# Replacements in an antibody Fv against a peptidoglycan binding-like domain

The site posed a mixed chemical problem: a loop with greasy side chains and glycine-rich backbone, bordered by acidic residues. A binder had to cover the nonpolar groups while giving partners to the polar ones. The target was a peptidoglycan binding-like domain-containing protein from Oscillatoriophycideae.

Target sequence: MSTSTETSFPNELMPNLFIGMTGSDVEKLQQKLQELGFYSGPIDGLFGQGVEQAVKDYEDSEGLAPDGVAGVFVLQALGLLTIERDPEPEINLSEP

Starting Fv: VH: QVQLQQSGAELVKPGASVKLSCKASGYTFTDYDLNWVRQRPEQGLEWIGWIYAGYGVDQYNEKFKGKATLTTDTSSSTAYMQLSRLTSEDSAVYFCARLDYDGTLDYWGQGTLVTVSA VL: DIVMTQSPATLSVTPGDRVSLSCRASQSVKKYVHWYQQKSHESPRLLIKYASTLQSGIPSRFSGSGSGSDFTLSINSVEPEDVGVYYCQNHDNGRFTFGAGTKLELK

Predicted structure:
């Protein structure tokens, strides 16, 4: 069972991974999709067409629209992201 | 032949807004992410943000949030960047650039010069 | 946040020189570093991908090396047309960071 991590994001900074993206988050996505049997390509940190198809296949298996974009819902469903919503719009962070 | 044709130079007063355009041709506009990059006089390249028209998502460099707003018109294959509340610090050349599927910026527009002068 | 530090800021050379331009990342970026060339009054041009892969159409006198946090762009025999500014750039999950650039100029 996973617990909440440092991956909490403000709403305005919601991550989206899609074709052409590179980096360590793409590597994590590739690894997880491979574990689940959706992806068989290299774990190279490049969101290529193979990763895009794997995300589409995963989205379809989860009843999501298969757009090939690993957004917050896909990443959350994969266990790669824990979403904490920011407090309501009126945010008072001042300290008297 | 992939081309990114940017709008012409702008001479504007402080406090104004401008809307720059980047018209894409030679590829399917909605299939690629498009980035915007600023270059102030005698200075380097600064990433502003990108917009991916196909899925309606974007991301900004925090430095430019509130300054730049990225939009697209898919029917004309055109990306736009609006720059708000201009100051002399916003005088620069602004480039658009396409993100290729290999994660590199492979095609660049010719740049649009924005001059903010009282 | 990743910072890309380029050195030197300016490099003055004679045609035919072998030169090396340095780019250092503030943390490991593996091989996700690309190099761009910008000549005076022109748009940047992609030169090298993933630290060492030459972009199609780029002369073979250009090469790149490095992995992790230290990267080098080399020109084995500088031509006058190579004058310009060279930028290294990291792409990390949709965030793009350019180095400040190294200006290559002729003596």
């Amino acid at each position: 069972m996973s617990t909440s991590t440092e991956t909490s994001f403000p709403n305005e900074l919601m991550p989206n991974l899609f074709i052409g993206m590179t980096g360590s988050d793409v590597e994590k996505l590739q690894q997880k999709l491979q574990e689940l049997g959706f992806y068989s390509g290299p774990i190279d940190g490049l969101f290529g067409q193979g990763v895009e198809q794997a995300v589409k296949d995963y989205e379809d298996s989860e009843g999501l629209a298969p757009d090939g974009v690993a957004g917050v819902f896909v990443l959350q469903a994969l266990g790669l992201l824990t979403i904490e919503r920011d407090p309501e719009p009126e945010i008072n962070l001042s300290e008297p | 032949q992939v081309q990114l044709q940017q709008s012409g130079a702008e001479l504007v007063k402080p406090g104004a807004s401008v809307k720059l355009s980047c018209k894409a041709s030679g590829y399917t506009f909605t299939d690629y992410d498009l980035n915007w990059v600023r270059q102030r006089p005698e200075q380097g390249l600064e990433w502003i943000g990108w917009i991916y028209a196909g899925y309606g998502v974007d991301q900004y460099n925090e430095k430019f949030k509130g300054k730049a707003t990225l939009t697209t018109d898919t029917s004309s294959s055109t990306a736009y960047m609006q720059l708000s509340r201009l100051t002399s610090e916003d005088s620069a050349v602004y480039f658009c650039a396409r993100l290729d599927y290999d994660g590199t910026l492979d095609y660049w527009g010719q740049g649009t010069l924005v001059t903010v002068s009282a | 946040d990743i910072v890309m530090t380029q050195s030197p800021a300016t490099l003055s050379v004679t045609p035919g020189d072998r030169v090396s331009l340095s780019c250092r990342a503030s943390q490991s970026v593996k091989k996700y570093v690309h190099w761009y060339q910008q000549k005076s009054h022109e748009s940047p041009r992609l030169l090298i991908k993933y630290a060492s892969t030459l972009q199609s159409g780029i002369p073979s006198r250009f090469s790149g090396s490095g992995s992790g946090s230290d990267f080098t762009l080399s020109i084995n025999s500088v031509e006058p047309e190579d004058v310009g500014v060279y930028y290294c750039q990291n792409h990390d999950n949709g965030r793009f960071t350019f180095g400040a650039g190294t200006k290559l100029e002729l003596k």

All structures and effects came from computation, not from experiment. H: and L: mark the binder's heavy and light chains, each numbered sequentially, and unprefixed residues belong to the target. Each variant was built on and compared with the reference, the best design up to that point.

## H:Tyr55 to Lys

H:Tyr55, in CDR-H2, rested against Asp67 and Val69. Predicted binding was weaker with lysine. It kept Val69, hydrogen-bonded to the Asp67 backbone and formed a salt bridge with Glu52, but came close to Lys56. Repulsion and the missing ring may have outweighed the gains.

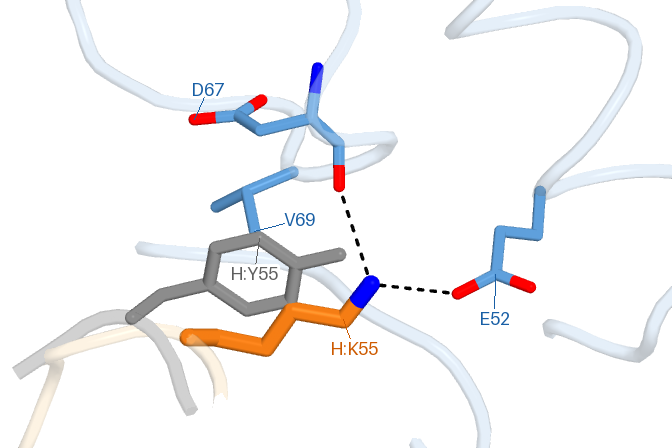
H:Tyr55 to Lys near Glu52, Asp67 and Val69, with the old side chain gray, the new one orange and target residues blue. The close-ups each come from a single predicted structure, whose polar contacts are dashed; the description keeps to bonds found in a majority of the models.

## H:Tyr52 to His, H:Leu99 to Ile and L:Tyr32 to Asp

H:Tyr52 contacted Phe18 and H:Leu99 contacted Gly20. L:Tyr32 covered Gly23 and Gly45 and hydrogen-bonded to Glu27 and the Asp44 backbone. The combination was computed to be strongly unfavorable, with no reliable binding geometry. An added carboxylate near two target acids was a plausible but unisolated cause.

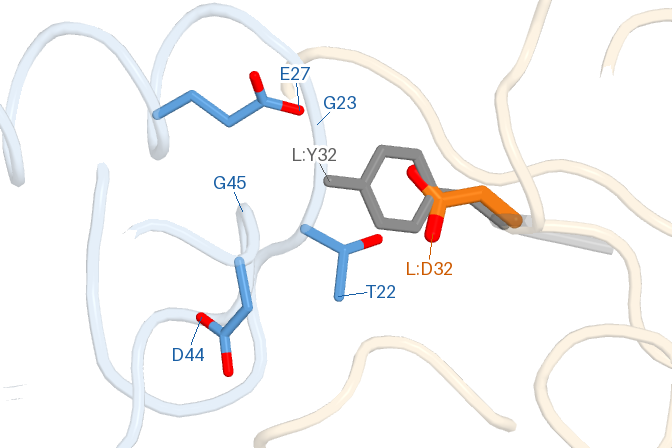
L:Tyr32 to Asp, overlaid on the reference pose near Gly23, Glu27, Asp44 and Gly45.

## L:Gly94 to Ile

L:Gly94, in CDR-L3, only grazed Met21. Predicted affinity fell sharply, and the complex could not be modelled with confidence. The loop may have needed glycine's small size or its freedom of backbone angles.

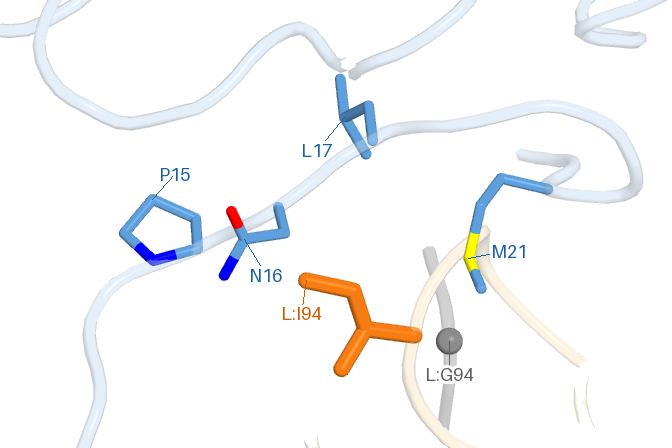
L:Gly94 to Ile, overlaid on the reference pose near Pro15, Asn16, Leu17 and Met21.

## H:Tyr101 to Asp

H:Tyr101, in CDR-H3, lay against Ile19. Predicted binding was essentially unchanged. Aspartate retained Ile19 and hydrogen-bonded to Gln49, while L:Tyr50 settled against Thr22. These gains perhaps offset the lost ring, but the reference stayed.

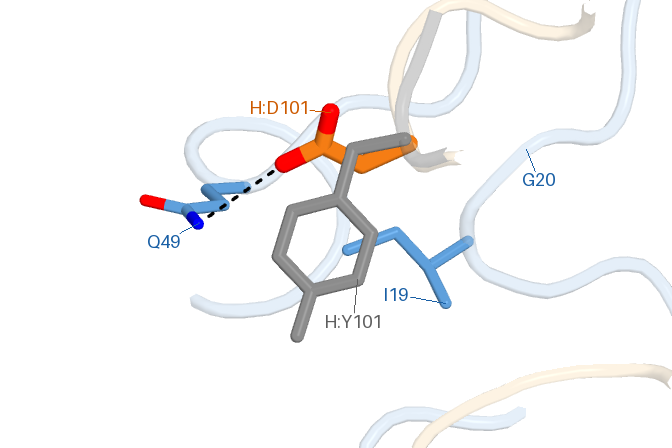
H:Tyr101 to Asp beside Ile19, Gly20 and Gln49.

## H:Tyr55 to Arg, L:Lys30 to Ser and L:Tyr50 to Leu

H:Tyr55 contacted Asp67 and Val69, L:Lys30 formed a salt bridge with Glu27, and L:Tyr50 brushed Thr22 and Leu46. The set was expected to hurt badly, and its placement was uncertain. Serine could not preserve the salt bridge, though any of the replacements might have contributed.

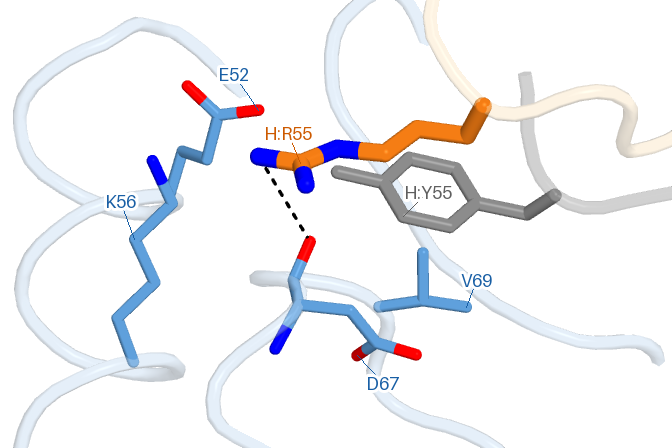
H:Tyr55 to Arg near Glu52, Lys56, Asp67 and Val69.

## L:Tyr32 to His

L:Tyr32, in CDR-L1, touched Gly23 and Gly45, with hydrogen bonds to Glu27 and the Asp44 backbone. Predicted affinity rose, and this variant became the reference.

Histidine kept the Gly45 contact and the Asp44 bond, gave up Gly23 and Glu27, and met Thr22. L:Asp92 gained a hydrogen bond to the Ser24 backbone, and L:Asn93 bonded to both the backbone and side chain of that serine. The smaller ring may have let CDR-L3 sit closer to the target.

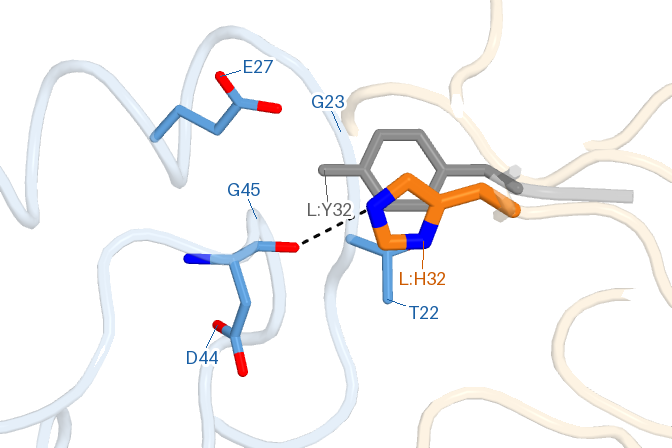
L:Tyr32 to His among Thr22, Gly23, Glu27, Asp44 and Gly45.

## H:Tyr55 to Phe, L:His32 to Gln and L:Asp92 to Gln

H:Tyr55 lay along Asp67 and Val69. L:His32 contacted Thr22, Gly45 and the Asp44 backbone, and L:Asp92 bonded to the Ser24 backbone. Predicted binding was much weaker. No trustworthy complex emerged, so the effect of removing the tyrosine hydroxyl could not be separated from the light-chain changes.

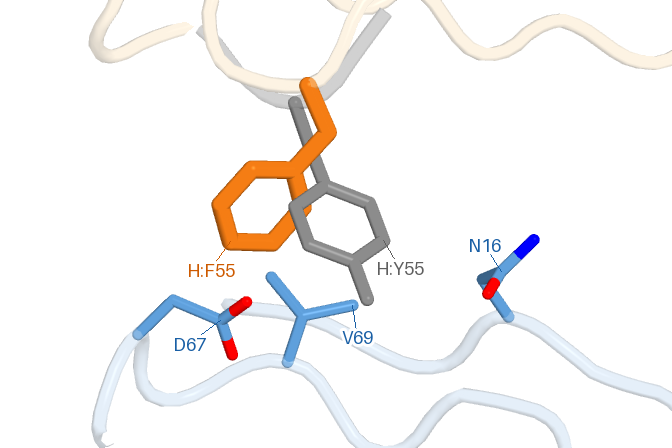
H:Tyr55 to Phe, overlaid on the reference pose near Asn16, Asp67 and Val69.

## H:Tyr101 to Asp with L:His32 present

In this reference, H:Tyr101 touched both Ile19 and Gln49. The replacement was computed to be unfavorable. Aspartate reached only Ile19, and L:Asp92 lost its bond to Ser24. Without a hydrogen bond to Gln49, apparently nothing made up for the ring.

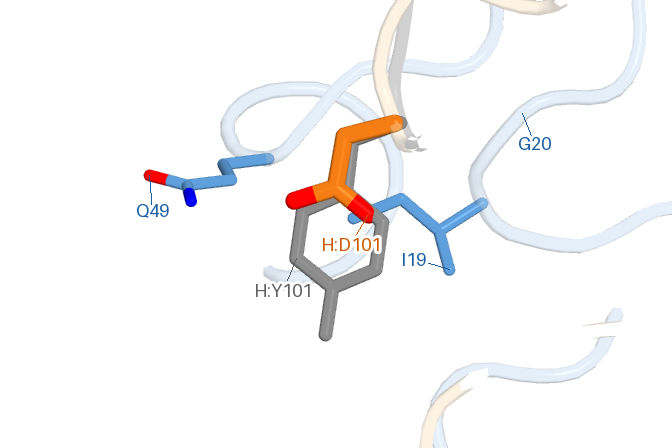
H:Tyr101 to Asp near Ile19, Gly20 and Gln49.

## H:Tyr55 to Lys with L:His32 present

H:Tyr55 still leaned on Asp67 and Val69. Predicted affinity fell steeply, and the binding mode became uncertain. The contacts did not explain why lysine cost more here than in the starting design.

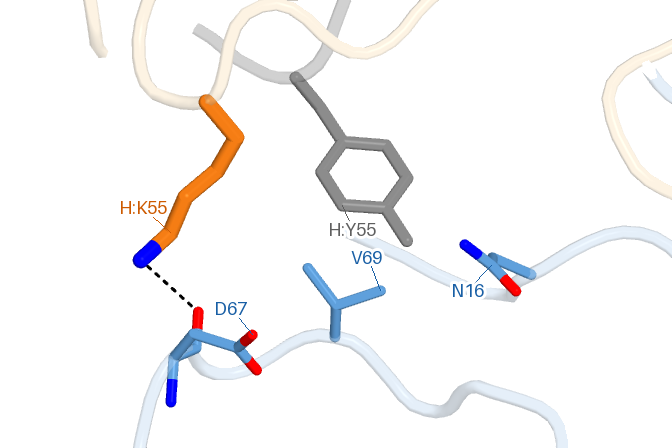
H:Tyr55 to Lys near Asn16, Asp67 and Val69.

## H:Val57 to Ile, H:Asp100 to Glu and L:Gly94 to Ser

H:Val57 contacted Asn16. H:Asp100 skimmed Gly20, and L:Gly94 skimmed Met21 and Thr22. Together the replacements were expected to hurt greatly, leaving no dependable model of the complex. Each added bulk, and the earlier isoleucine result made L:Gly94 a suspect, without settling the matter.

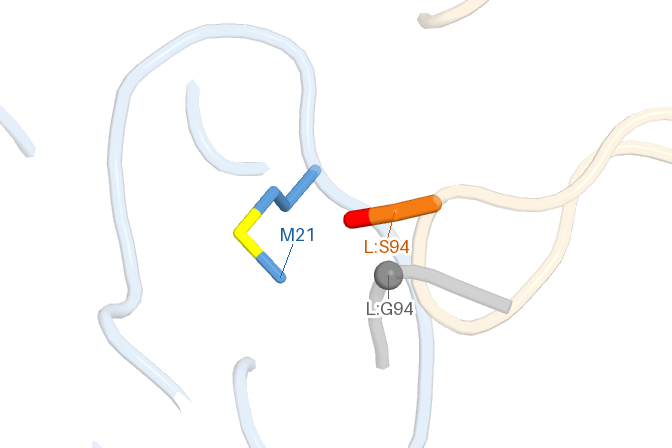
L:Gly94 to Ser beside Met21.

## H:Tyr55 to His, H:Asp100 to Ala and L:Asp92 to Leu

The original residues contacted Asp67 and Val69 (H:Tyr55), grazed Gly20 (H:Asp100) and bonded to the Ser24 backbone (L:Asp92). This variant was computed to be very unfavorable and could not be placed reliably. Leucine removed a polar side chain beside Ser24, but its share of the loss was unknown.

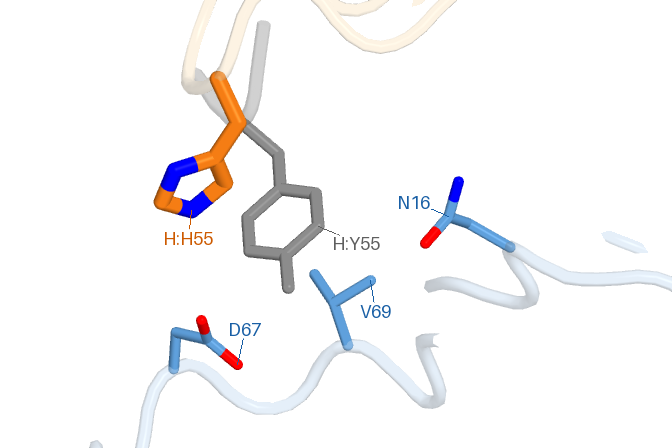
H:Tyr55 to His, overlaid on the reference pose near Asn16, Asp67 and Val69.

## H:Asp33 to Ala, H:Asp100 to Gly and L:His91 to Asn

H:Asp33, in CDR-H1, sat against Phe18, and H:Asp100 was at the fringe of Gly20. L:His91 contacted Met21 and hydrogen-bonded to Thr22, partly through its own backbone. Predicted binding was stronger, and all three replacements were carried into the new reference.

H:Ala33 kept Phe18, and H:Gly100 still just reached Gly20. L:Asn91 retained the backbone bond to Thr22, gave up the other histidine contacts and bonded to the Gly20 backbone. The Ser24 bonds from L:Asp92 and L:Asn93 disappeared. Removing two carboxylates facing an acidic target, one of them against a nonpolar ring, may have helped, as may the new bond. No variant separated these effects.

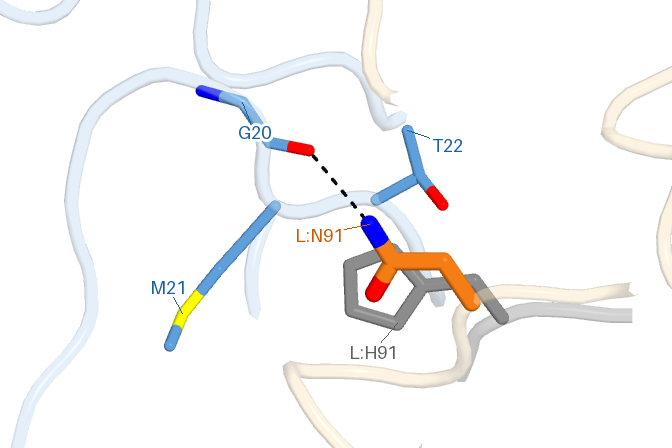
L:His91 to Asn beside Gly20, Met21 and Thr22.

## H:Tyr101 to Asp in the updated reference

H:Tyr101 again spanned Ile19 and Gln49. The replacement was computed to be roughly neutral and was not kept. Aspartate touched Ile19 and hydrogen-bonded to Gln49, fitting the idea that it matched tyrosine only when this bond formed.

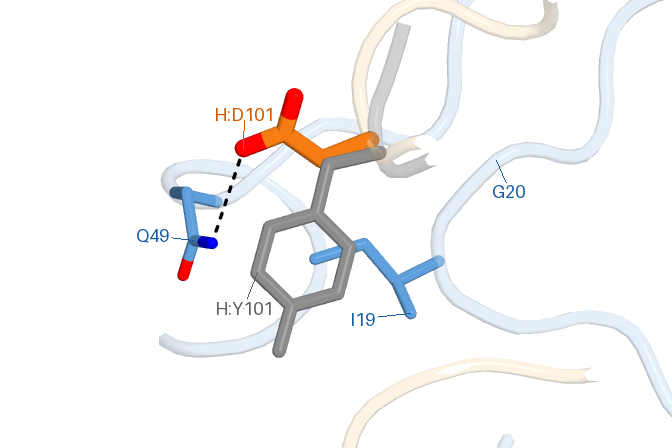
H:Tyr101 to Asp alongside Ile19, Gly20 and Gln49.

## H:Tyr55 to Lys, H:Val57 to Leu and H:Tyr101 to Asp

H:Tyr55 contacted Asp67 and Val69, H:Val57 contacted Asn16, and H:Tyr101 contacted Ile19 and Gln49. Predicted affinity held about level, so the reference stayed. Lysine touched Val69 and bonded to the Asp67 backbone, leucine added Phe18 and Val69, and aspartate kept both partners while bonding to Gln49. The new contacts may simply have balanced the loss of two rings.

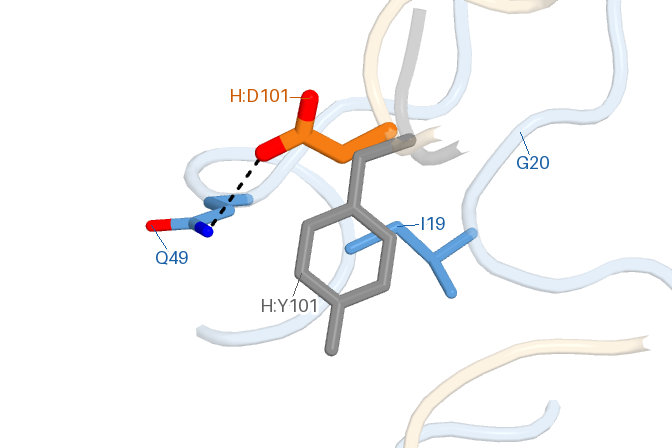
H:Tyr101 to Asp, within the combined variant, near Ile19, Gly20 and Gln49.

## L:His32 to Asp

L:His32 lay against Thr22 and bonded to the Asp44 backbone. Predicted binding was far weaker. Aspartate bonded to Thr22 but lost Asp44, while L:Asn91 traded its Gly20 bond for another to Thr22. Unlike tyrosine or histidine, a carboxylate cannot donate a hydrogen bond to a backbone carbonyl, and nearby acids probably repelled it.

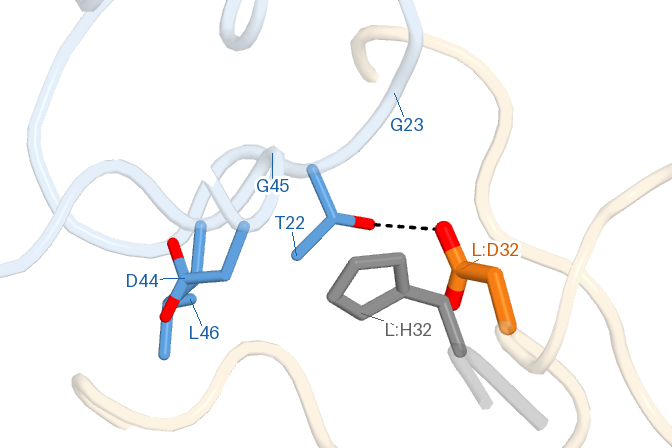
L:His32 to Asp among Thr22, Gly23, Asp44, Gly45 and Leu46.

## H:Tyr55 to Lys in the updated reference

H:Tyr55 remained against Asp67 and Val69. Lysine was expected to make little difference and was not adopted. It kept Val69 and bonded to the Asp67 backbone, and H:Val57 gained Phe18. No close approach to Lys56 appeared, which may have helped, although the contacts did not fully explain lysine's varying results.

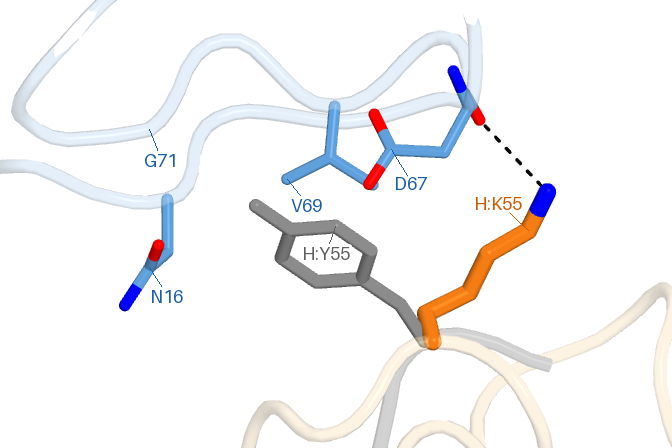
H:Tyr55 to Lys near Asn16, Asp67, Val69 and Gly71.

## L:Asn93 to Leu

L:Asn93 contacted Gly23 and Asp25, bonded to the Asp25 backbone, and shared a backbone-to-backbone bond with Thr22. Leucine was expected to hurt severely. Only contact with Asp25 survived. The similarly sized side chain lacked the amide, whose loss probably unseated the loop's backbone as well.

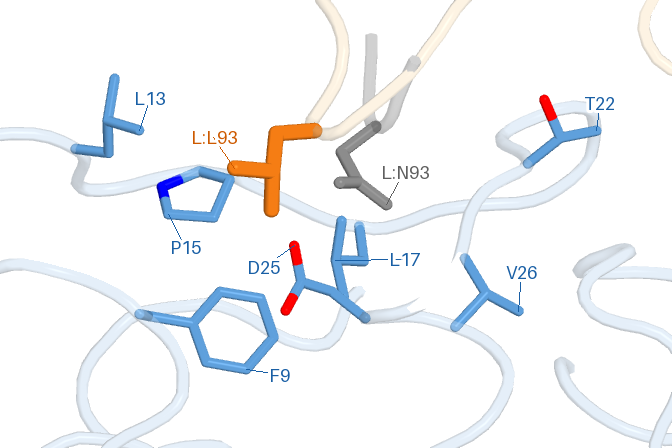
L:Asn93 to Leu near Leu17, Thr22, Asp25 and Val26.

## H:Tyr55 to Asp

The H:Tyr55 ring covered Asp67 and Val69. Predicted affinity fell markedly. Aspartate left Asp67 and scarcely reached Val69, and a new contact between H:Gln59 and Pro15 did not compensate. The side chain was probably too short, and carried an unsuitable charge for this acidic patch.

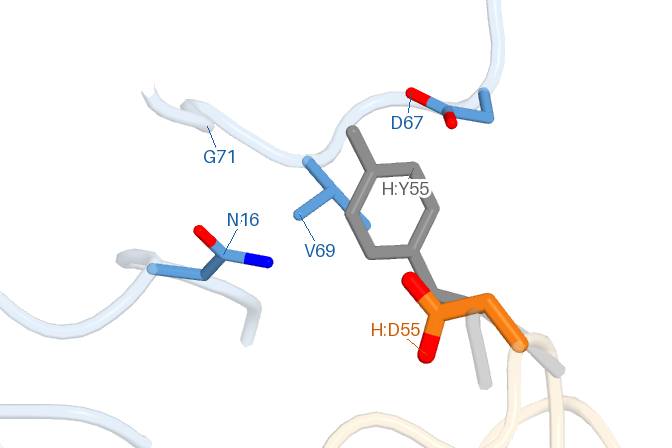
H:Tyr55 to Asp near Asn16, Asp67, Val69 and Gly71.

## The resulting design and what the target asked for

The best design carried H:Asp33 to Ala, H:Asp100 to Gly, L:Tyr32 to His and L:His91 to Asn. Its predicted binding was far stronger than at the start, and its interface was modelled with confidence.

Final Fv: VH: QVQLQQSGAELVKPGASVKLSCKASGYTFTDYALNWVRQRPEQGLEWIGWIYAGYGVDQYNEKFKGKATLTTDTSSSTAYMQLSRLTSEDSAVYFCARLGYDGTLDYWGQGTLVTVSA VL: DIVMTQSPATLSVTPGDRVSLSCRASQSVKKHVHWYQQKSHESPRLLIKYASTLQSGIPSRFSGSGSGSDFTLSINSVEPEDVGVYYCQNNDNGRFTFGAGTKLELK

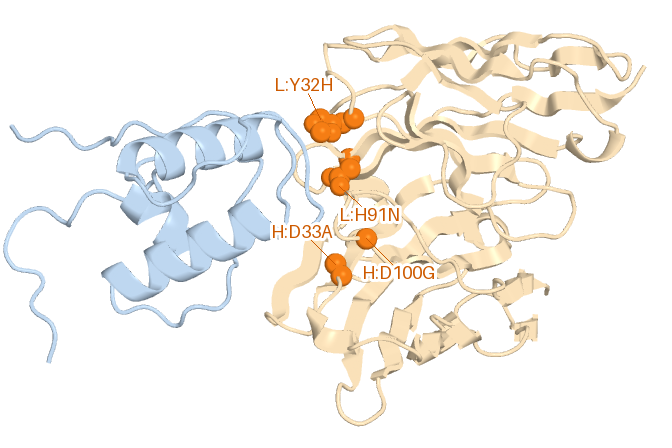
The final complex, with the target pale blue, the binder pale orange and side chains that differ from the start as orange spheres.

The predictions favored an uncharged cover for the target's nonpolar loop: H:Ala33, H:Trp50 and H:Tyr52 around Phe18, H:Trp50 also on Met21, and H:Leu99 over Gly20. Tyrosine suited H:55, against Asp67 and Val69, and H:101, against Ile19 and Gln49. Lysine at the first and aspartate at the second at best broke even.

On the light chain, they favored compact hydrogen-bond donors facing target backbone: L:His32 for Asp44, L:Asn93 for Asp25, and L:Asn91 for Gly20, the last supported only in combination. L:Lys30 supplied a salt bridge to Glu27, though it was never varied alone. The predictions argued against aspartate at L:32 or H:55, leucine in place of the L:93 amide, and added bulk at L:Gly94.